# Fitting an antibody to a DUF1830 domain

A binder to this site had to pair with the exposed backbone of a strand, cover hydrophobic side chains, and accommodate the charged groups scattered among them. The target was a DUF1830 domain-containing protein from an unclassified Leptolyngbya, and the binder was an antibody Fv.

Target sequence: MTQILDVLPTRHPHQILCRYSNRSPNLQVVHIANIPHWYFERVVFPHDSLLFAAILGATLEIYGVEGITTLRADSIPCERLQMTPSD

Starting design: VH: QVQLQQPGAELVKPGTSMKLSCKASGYTSTEDFSHWVKQRPGQGLEWIGMIIIVAGVTKYNENFKSKATLTVDKSSSTAYMQFSSLTSEDSAVYYCVRHEGTTSYSRYPRYYWGQGTTLTVSS VL: DIVLTQSPASLAVSLGQRATISCRASESLSHSGSSFMHWYQQKPGQPPKLLIFRNEPASSGIPVRFSGSGSRTDFTLTINPVEADDVATYYCHQDLNLVQTFGSGTKLEIK

Computed backbone of the complex, before any changes:
Amino acid sequence: MTQILDVLPTRHPHQILCRYSNRSPNLQVVHIANIPHWYFERVVFPHDSLLFAAILGATLEIYGVEGITTLRADSIPCERLQMTPSD
Amino acid sequence: QVQLQQPGAELVKPGTSMKLSCKASGYTSTEDFSHWVKQRPGQGLEWIGMIIIVAGVTKYNENFKSKATLTVDKSSSTAYMQFSSLTSEDSAVYYCVRHEGTTSYSRYPRYYWGQGTTLTVSS
Amino acid sequence: DIVLTQSPASLAVSLGQRATISCRASESLSHSGSSFMHWYQQKPGQPPKLLIFRNEPASSGIPVRFSGSGSRTDFTLTINPVEADDVATYYCHQDLNLVQTFGSGTKLEIK
């Protein structure tokens, strides 16, 4: 299910642990682009999940490989992806 | 640090096909993206396309879909661009670019450029 | 494809003065508070060098006299003050939707 990911490069306040699930049959590229000096970009295989830590306020951009010209599958505030304690 | 090695020059005849190589050394990852860029003499830069190395998935500039095929050999960390049937319009410098997908967060973008291969297609 | 229109095509400035290079995109490059606009410097016989990435310096080695600004469709590279080492061609570049494009370039010369 889940890739074990990313040791954060520095101590940074306001970090949250997130999960993103690619529920599509297509490869996706995801990245965080709205935080200066915090560059993150990963590939998420069809039906797979990605665990990652994000700075509070970060937005995950999701690009599908489907379609001829553009992507923009979605754009999700990482707060919406924050993992909650569960069984 | 990643370094990209490309042949300096290639001289070929029209109508042939050939494959340009770009070998990465130093730190490399299969989660990287490999790009190719064309620059004709005295002209600007044109993006040809990219390959998502871990998946073998490609995306092309429409103007190059019938001209170029991008592949990668993961075991040798080498990216390739195969030309179909060369013409004088293909004479240019071809740069490979490695865009490192992060295994960790980075303070700066990680893009590495080769020195370019000067391709001359003489008619 | 997103078309990038660069101006001017060439620019001559005196040492110590400000150079301003404009790039206009055919579609907005702003998304989620970030601008997917980048600037390259290319000297003859060399590959392009990434100077500015999403309006920020692309590495710790980029002199502070280079700055990128702008949003949506209108972007600017500013070089202030211009030094002799800055003689080069400058390209804007966008990667908003995976398919990338470059501007046509601006040659900077010292007069």
């Amino acid at each position: 299910m889940t890739q074990i990911l990313d040791v954060l490069p520095t101590r940074h306040p306001h970090q949250i642990l997130c999960r993103y699930s690619n529920r599509s049959p297509n490869l996706q590229v995801v990245h965080i682009a709205n935080i200066p000096h915090w560059y993150f970009e990963r590939v998420v295989f069809p039906h797979d999940s990605l665990l990652f830590a994000a700075i509070l306020g970060a937005t995950l951009e999701i690009y599908g490989v489907e379609g001829i010209t553009t992507l923009r599958a979605d754009s999700i505030p990482c707060e919406r992806l924050q993992m909650t304690p569960s069984d | 640090q990643v370094q990209l090695q490309q042949p300096g020059a290639e001289l070929v005849k029209p109508g042939t096909s050939m494959k340009l190589s770009c070998k990465a050394s130093g730190y490399t990852s299969t989660e990287d993206f490999s790009h190719w860029v064309k620059q004709r003499p005295g002209q600007g830069l044109e993006w040809i396309g990219m390959i998502i190395i871990v998946a073998g998935v490609t995306k092309y500039n429409e103007n190059f879909k019938s001209k170029a095929t991008l592949t990668v050999d993961k075991s040798s960390s080498t990216a390739y661009m195969q030309f179909s049937s060369l013409t004088s319009e293909d004479s240019a410098v071809y740069y490979c670019v490695r865009h490192e997908g992060t295994t960790s967060y980075s303070r700066y973008p990680r893009y590495y450029w080769g020195q370019g291969t000067t391709l001359t297609v003489s008619s | 494809d997103i078309v990038l229109t660069q101006s001017p095509a060439s620019l001559a400035v005196s040492l110590g003065q400000r150079a301003t290079i404009s790039c206009r995109a055919s579609e907005s490059l702003s998304h989620s508070g970030s601008s997917f606009m980048h600037w390259y410097q290319q000297k003859p016989g060399q590959p392009p060098k990434l100077l500015i990435f999403r309006n920020e310096p692309a590495s710790s080695g980029i002199p502070v006299r280079f700055s990128g600004s702008g949003s949506r469709t209108d972007f600017t590279l500013t070089i202030n003050p211009v030094e002799a080492d800055d003689v080069a061609t400058y390209y804007c570049h966008q990667d908003l939707n995976l398919v990338q494009t470059f501007g046509s370039g601006t040659k900077l010369e010292i007069k």

All structures and outcomes here came from computational prediction and assessment of the interface, not from measurement. Residues are numbered sequentially along each chain, without an antibody numbering scheme. Each step was compared with the parent sequence, meaning the best design up to that point.

## 1. Heavy Y105P

Heavy Y105, in CDR-H3, lay against target P9 and W38. The Y105P swap seemed to help predicted binding, and it entered the parent sequence. The proline kept the contact with W38 and reached L8 and F40 in place of P9. Its compact ring probably suited this hydrophobic patch, and may have steadied the loop where neighbouring heavy S106 paired with the target backbone.

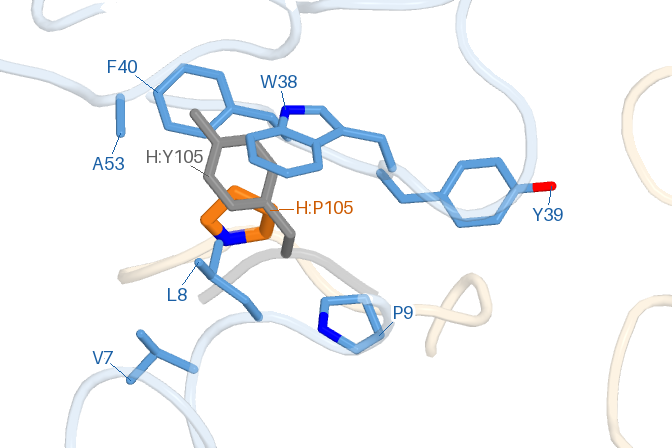
Heavy Y105P near target L8, P9, W38 and F40, with the old side chain in gray, the new one in orange and target residues in blue. Each close-up shows one of several predicted models, with close polar atoms joined by dashes; a bond that most other predictions lack is treated as absent in the text.

## 2. Heavy V57I + light S32P + light S34L

Heavy V57, in CDR-H2, touched target L27 and V65. In CDR-L1, light S32 rested on target T59 and hydrogen-bonded to E61 and S75, while light S34 touched A33 and N34 and bonded to the A33 backbone. Together, these swaps appeared to leave predicted affinity far lower, and they were dropped. The complex could no longer be modelled reliably. Losing the serine hydroxyls was a plausible cause, but no single swap could be blamed.

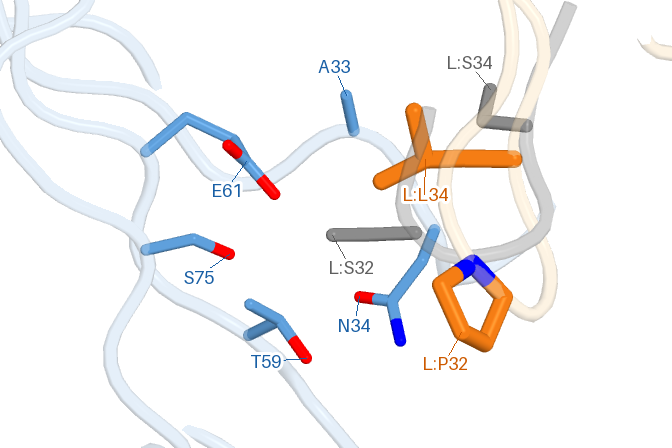
Light S32P and S34L with target A33, N34, T59, E61 and S75.

## 3. Light H31F

Light H31, in CDR-L1, hydrogen-bonded to target E61 and R72 and leaned on R72. With H31F, the target was expected to be held about equally tightly, so the histidine stayed. Phenylalanine packed against E61, R72 and S75, which may have offset the lost hydrogen bonds.

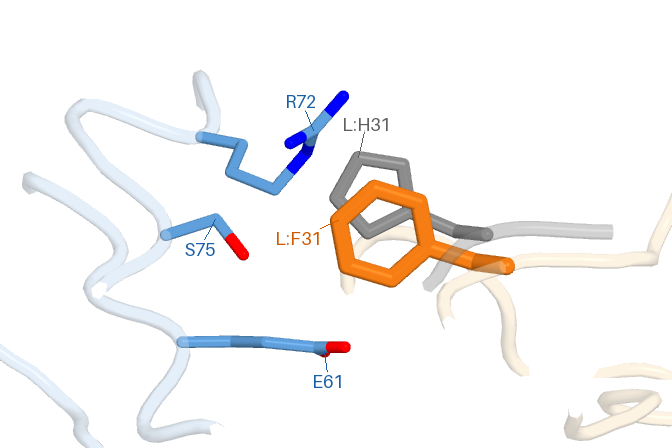
Light H31F beside target E61, R72 and S75.

## 4. Light F53K

Light F53, a framework residue, packed against target Y39. The F53K swap seemed to hurt modelled binding badly and was discarded. No dependable binding arrangement emerged. A flexible, charged lysine was probably a poor replacement for an aromatic surface against the tyrosine ring.

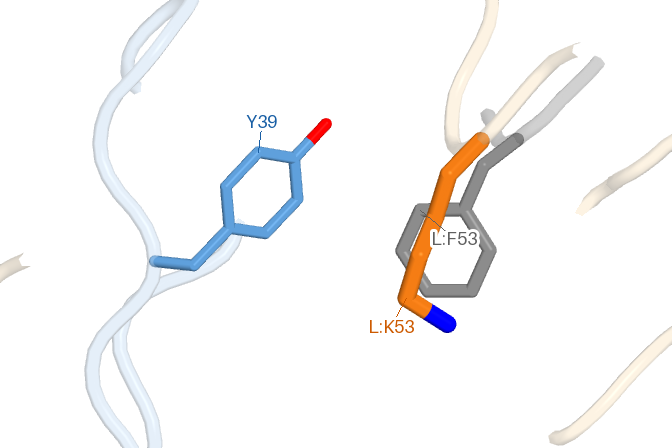
Light F53K next to target Y39.

## 5. Heavy S104G

Heavy S104, in CDR-H3, only grazed target V7 and Y39. It appeared that S104G left predicted affinity far lower, and the parent sequence was unchanged. The variant's placement on the target was uncertain. Such slight contacts did not explain the loss, though glycine may have made the loop too flexible.

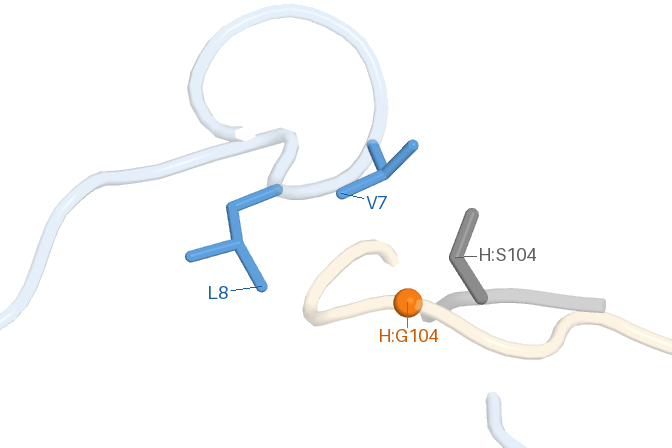
Heavy S104G, overlaid on the parent's pose, with target V7 and L8.

## 6. Heavy H99K

Heavy H99, at the base of CDR-H3, hydrogen-bonded to target E41. With H99K, the target was predicted to be held more tightly, and the swap joined the parent sequence. Lysine formed a salt bridge with E41. Histidine is mostly uncharged at neutral pH, so a full positive charge probably suited the carboxylate better. The gain came despite lost hydrogen bonds from heavy K59 to the target T69 backbone and from the heavy T102 backbone to target R42.

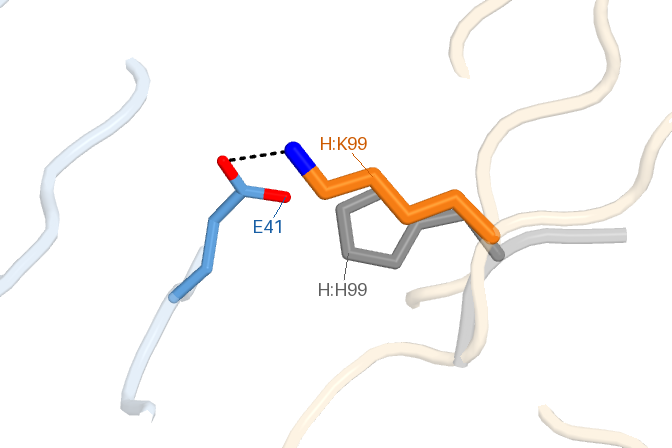
Heavy H99K facing target E41.

## 7. Light H31R

In the current parent, light H31 hydrogen-bonded to target E61 and S75 and lay against R72. The H31R swap seemed to do little for predicted binding and was not kept. Arginine packed on E61 and bonded to Y63, but made no salt bridge. Elsewhere, heavy K59 traded a backbone bond at target V65 for one at T69, and heavy P105 touched L8. Nearby target R72 may have offset the attraction of E61 for a positive charge.

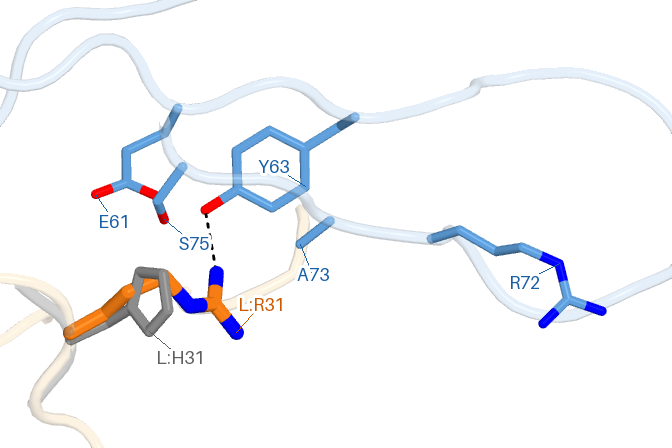
Light H31R among target E61, Y63, R72 and S75.

## 8. Heavy K99N

Heavy K99 formed the salt bridge to target E41. It appeared that K99N left computed affinity lower, so lysine remained. Asparagine still reached E41, but through a neutral hydrogen bond. Both histidine and asparagine had now fallen short of lysine, which suggested that charge mattered here.

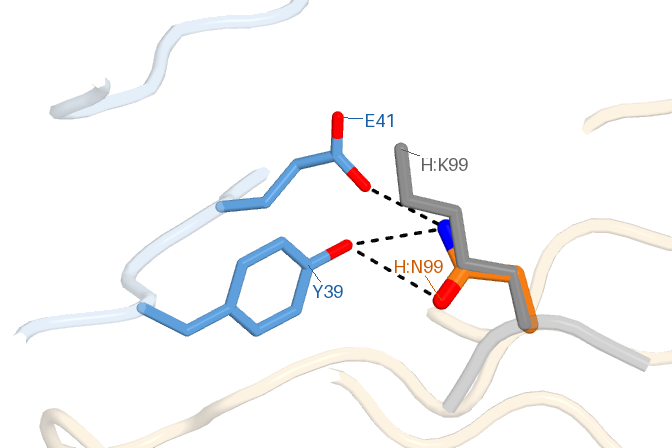
Heavy K99N with target Y39 and E41.

## 9. Light S32T

Light S32 touched target T59 and hydrogen-bonded to S75. Had S32T been adopted, the target was expected to be held about as tightly, so serine stayed. Threonine kept the T59 contact and bonded to E61 instead, while light S34 lost its packing on target A33. The retained hydroxyl probably allowed a roughly even exchange.

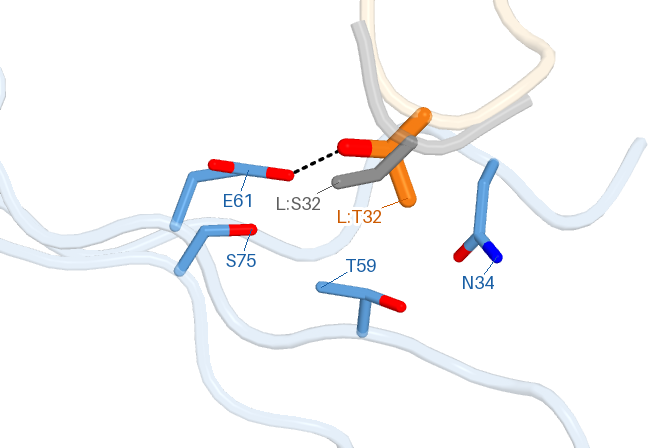
Light S32T near target T59, E61 and S75.

## 10. Light R54P

Light R54, in CDR-L2, lay against target A33 and Y39. The R54P swap seemed to do severe harm to predicted binding and was set aside. Proline made no lasting contact with the target, and a new hydrogen bond from heavy K99 to target Y39 did not compensate. The short ring probably could not cover the surface that arginine had, and may also have distorted the loop.

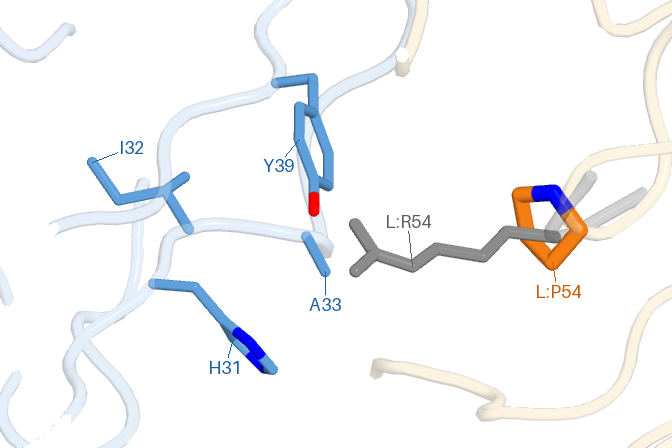
Light R54P with target I32, A33 and Y39.

## 11. Heavy T103Q

Heavy T103, in CDR-H3, made only glancing contact with target R42. It appeared that T103Q left modelled affinity about where it was, and it was not carried forward. Glutamine likewise just brushed R42, and heavy F33 lost contact with target V43. The longer polar side chain apparently found no useful partner.

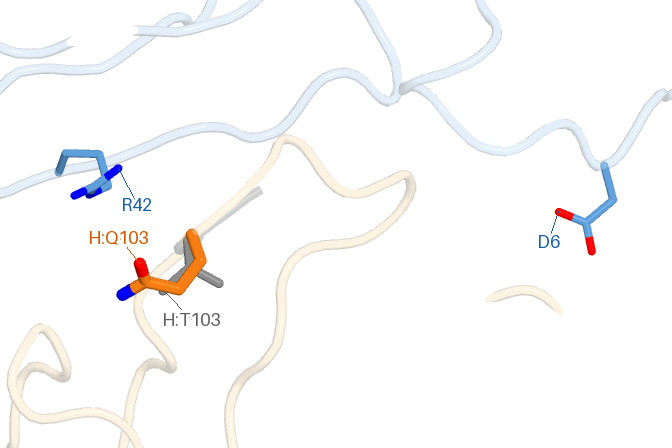
Heavy T103Q near target D6 and R42.

## 12. Heavy Y108K + light S32G + light L96F

Heavy Y108, in CDR-H3, skimmed target H37 and Y39. Light S32 touched target T59 and bonded to S75, and the backbone of light L96, in CDR-L3, bonded to target Y63. With all three swaps, the target was predicted to be held far more weakly, and none was kept.

Heavy K108 packed on Y39, but light G32 and F96 only grazed N34 and R72, respectively. Heavy P105 gained a backbone bond to target Y39, and heavy S106 reached P9. However, heavy E31 lost its salt bridge to target R42 and its bond to the V43 backbone, and heavy V54 came away from V43. These scattered changes suggested a shift of the whole binder that could not be traced to one swap.

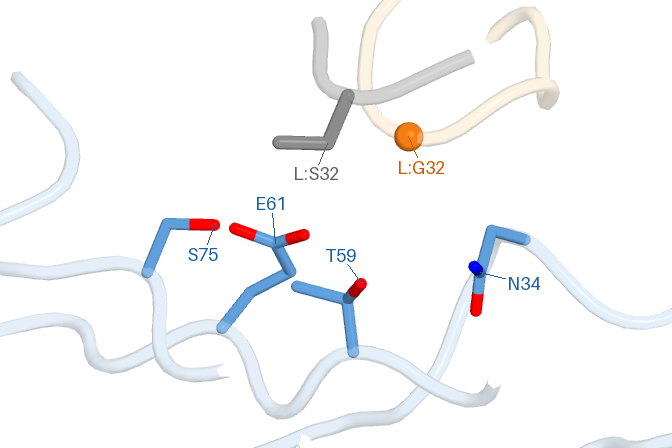
Light S32G with target N34, T59, E61 and S75.

## 13. Heavy T103Y

Heavy T103 still sat at the fringe of target R42. The T103Y swap seemed to make little difference to computed binding, so threonine stayed. Tyrosine did pack against R42, as aromatic rings often do with arginine, but that contact alone was apparently not enough.

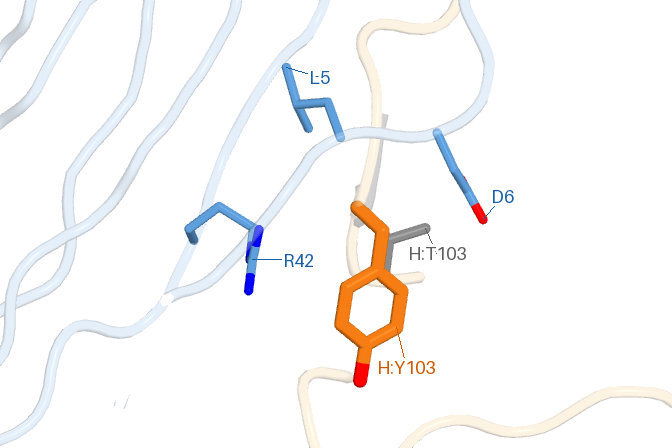
Heavy T103Y beside target L5, D6 and R42.

## 14. Heavy T103F + heavy S104Y + light F36Y

Heavy T103 and S104 lightly touched target R42 and Y39, respectively, while light F36, in CDR-L1, rested on target A33. The combination appeared to leave predicted affinity higher, and all three swaps entered the parent sequence.

Heavy F103 packed on R42, and heavy Y104 remained marginal to Y39. Light Y36 kept the A33 contact and both packed against and hydrogen-bonded to target H31. That bond was a plausible contributor, especially as a ring at heavy 103 had done little in step 13, but no swap here was tested alone.

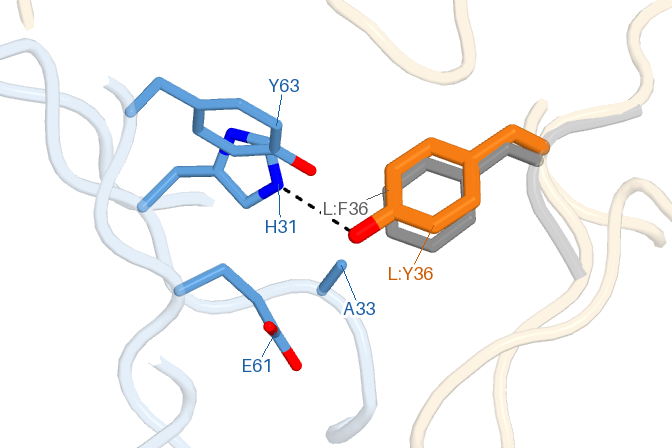
Light F36Y with target H31, A33, E61 and Y63.

## 15. Light S32N

Light S32 now hydrogen-bonded to target E61 and S75. With S32N, the target was expected to be held about equally tightly, and the parent sequence stood. Asparagine made the same bonds, and light H31 gained packing on E61. The amide apparently served as well as the hydroxyl.

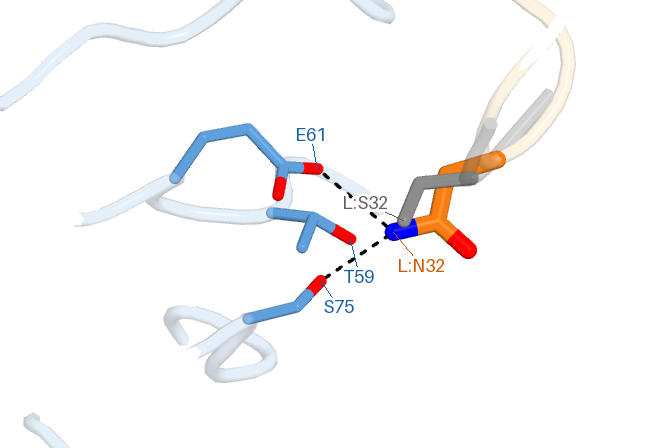
Light S32N near target T59, E61 and S75.

## The resulting design

The best design came from step 14 and carried heavy H99K + T103F + S104Y + Y105P with light F36Y. Its predicted binding was far better than that of the start, and its interface was modelled with confidence.

Final design: VH: QVQLQQPGAELVKPGTSMKLSCKASGYTSTEDFSHWVKQRPGQGLEWIGMIIIVAGVTKYNENFKSKATLTVDKSSSTAYMQFSSLTSEDSAVYYCVRKEGTFYPSRYPRYYWGQGTTLTVSS VL: DIVLTQSPASLAVSLGQRATISCRASESLSHSGSSYMHWYQQKPGQPPKLLIFRNEPASSGIPVRFSGSGSRTDFTLTINPVEADDVATYYCHQDLNLVQTFGSGTKLEIK

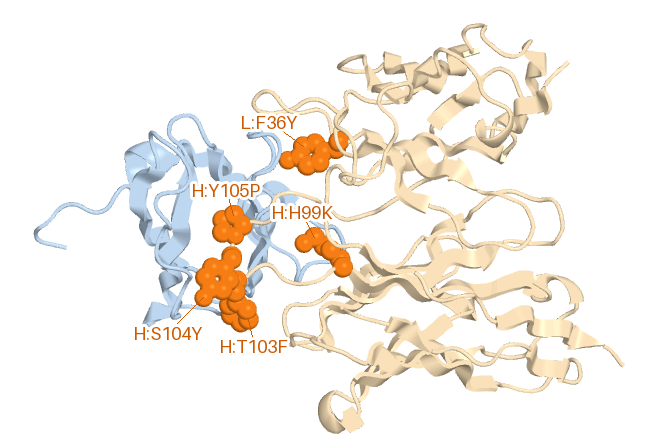
The final complex, with the target in pale blue, the binder in pale orange and side chains that differ from the start as orange spheres.

## What this target wants

The predictions favored a CDR-H3 running along target H37 to R42, with a positive charge at heavy 99 for E41, a proline at heavy 105 against W38, and backbone pairing between heavy S106 and Y39. Heavy E31 supplied a negative charge for target R42, while heavy F33 and the small hydrophobic residues of CDR-H2 covered target L27, V29, V43, F45 and V65.

On the light chain, they favored an aromatic ring at 53 against target Y39 and the long arginine at 54 against A33. Light Y36, bonded to target H31, was favored as part of a set with heavy F103 and Y104. Light 32 accepted serine, threonine or asparagine as a hydrogen-bonding partner near target E61 and S75, and light 31 and heavy 103 tolerated varied side chains.

The predictions argued against glycine at heavy 104, a neutral residue at heavy 99, lysine at light 53 and proline at light 54. Combinations that removed the polar side chain at light 32 also fared badly, although that position was never isolated as the cause.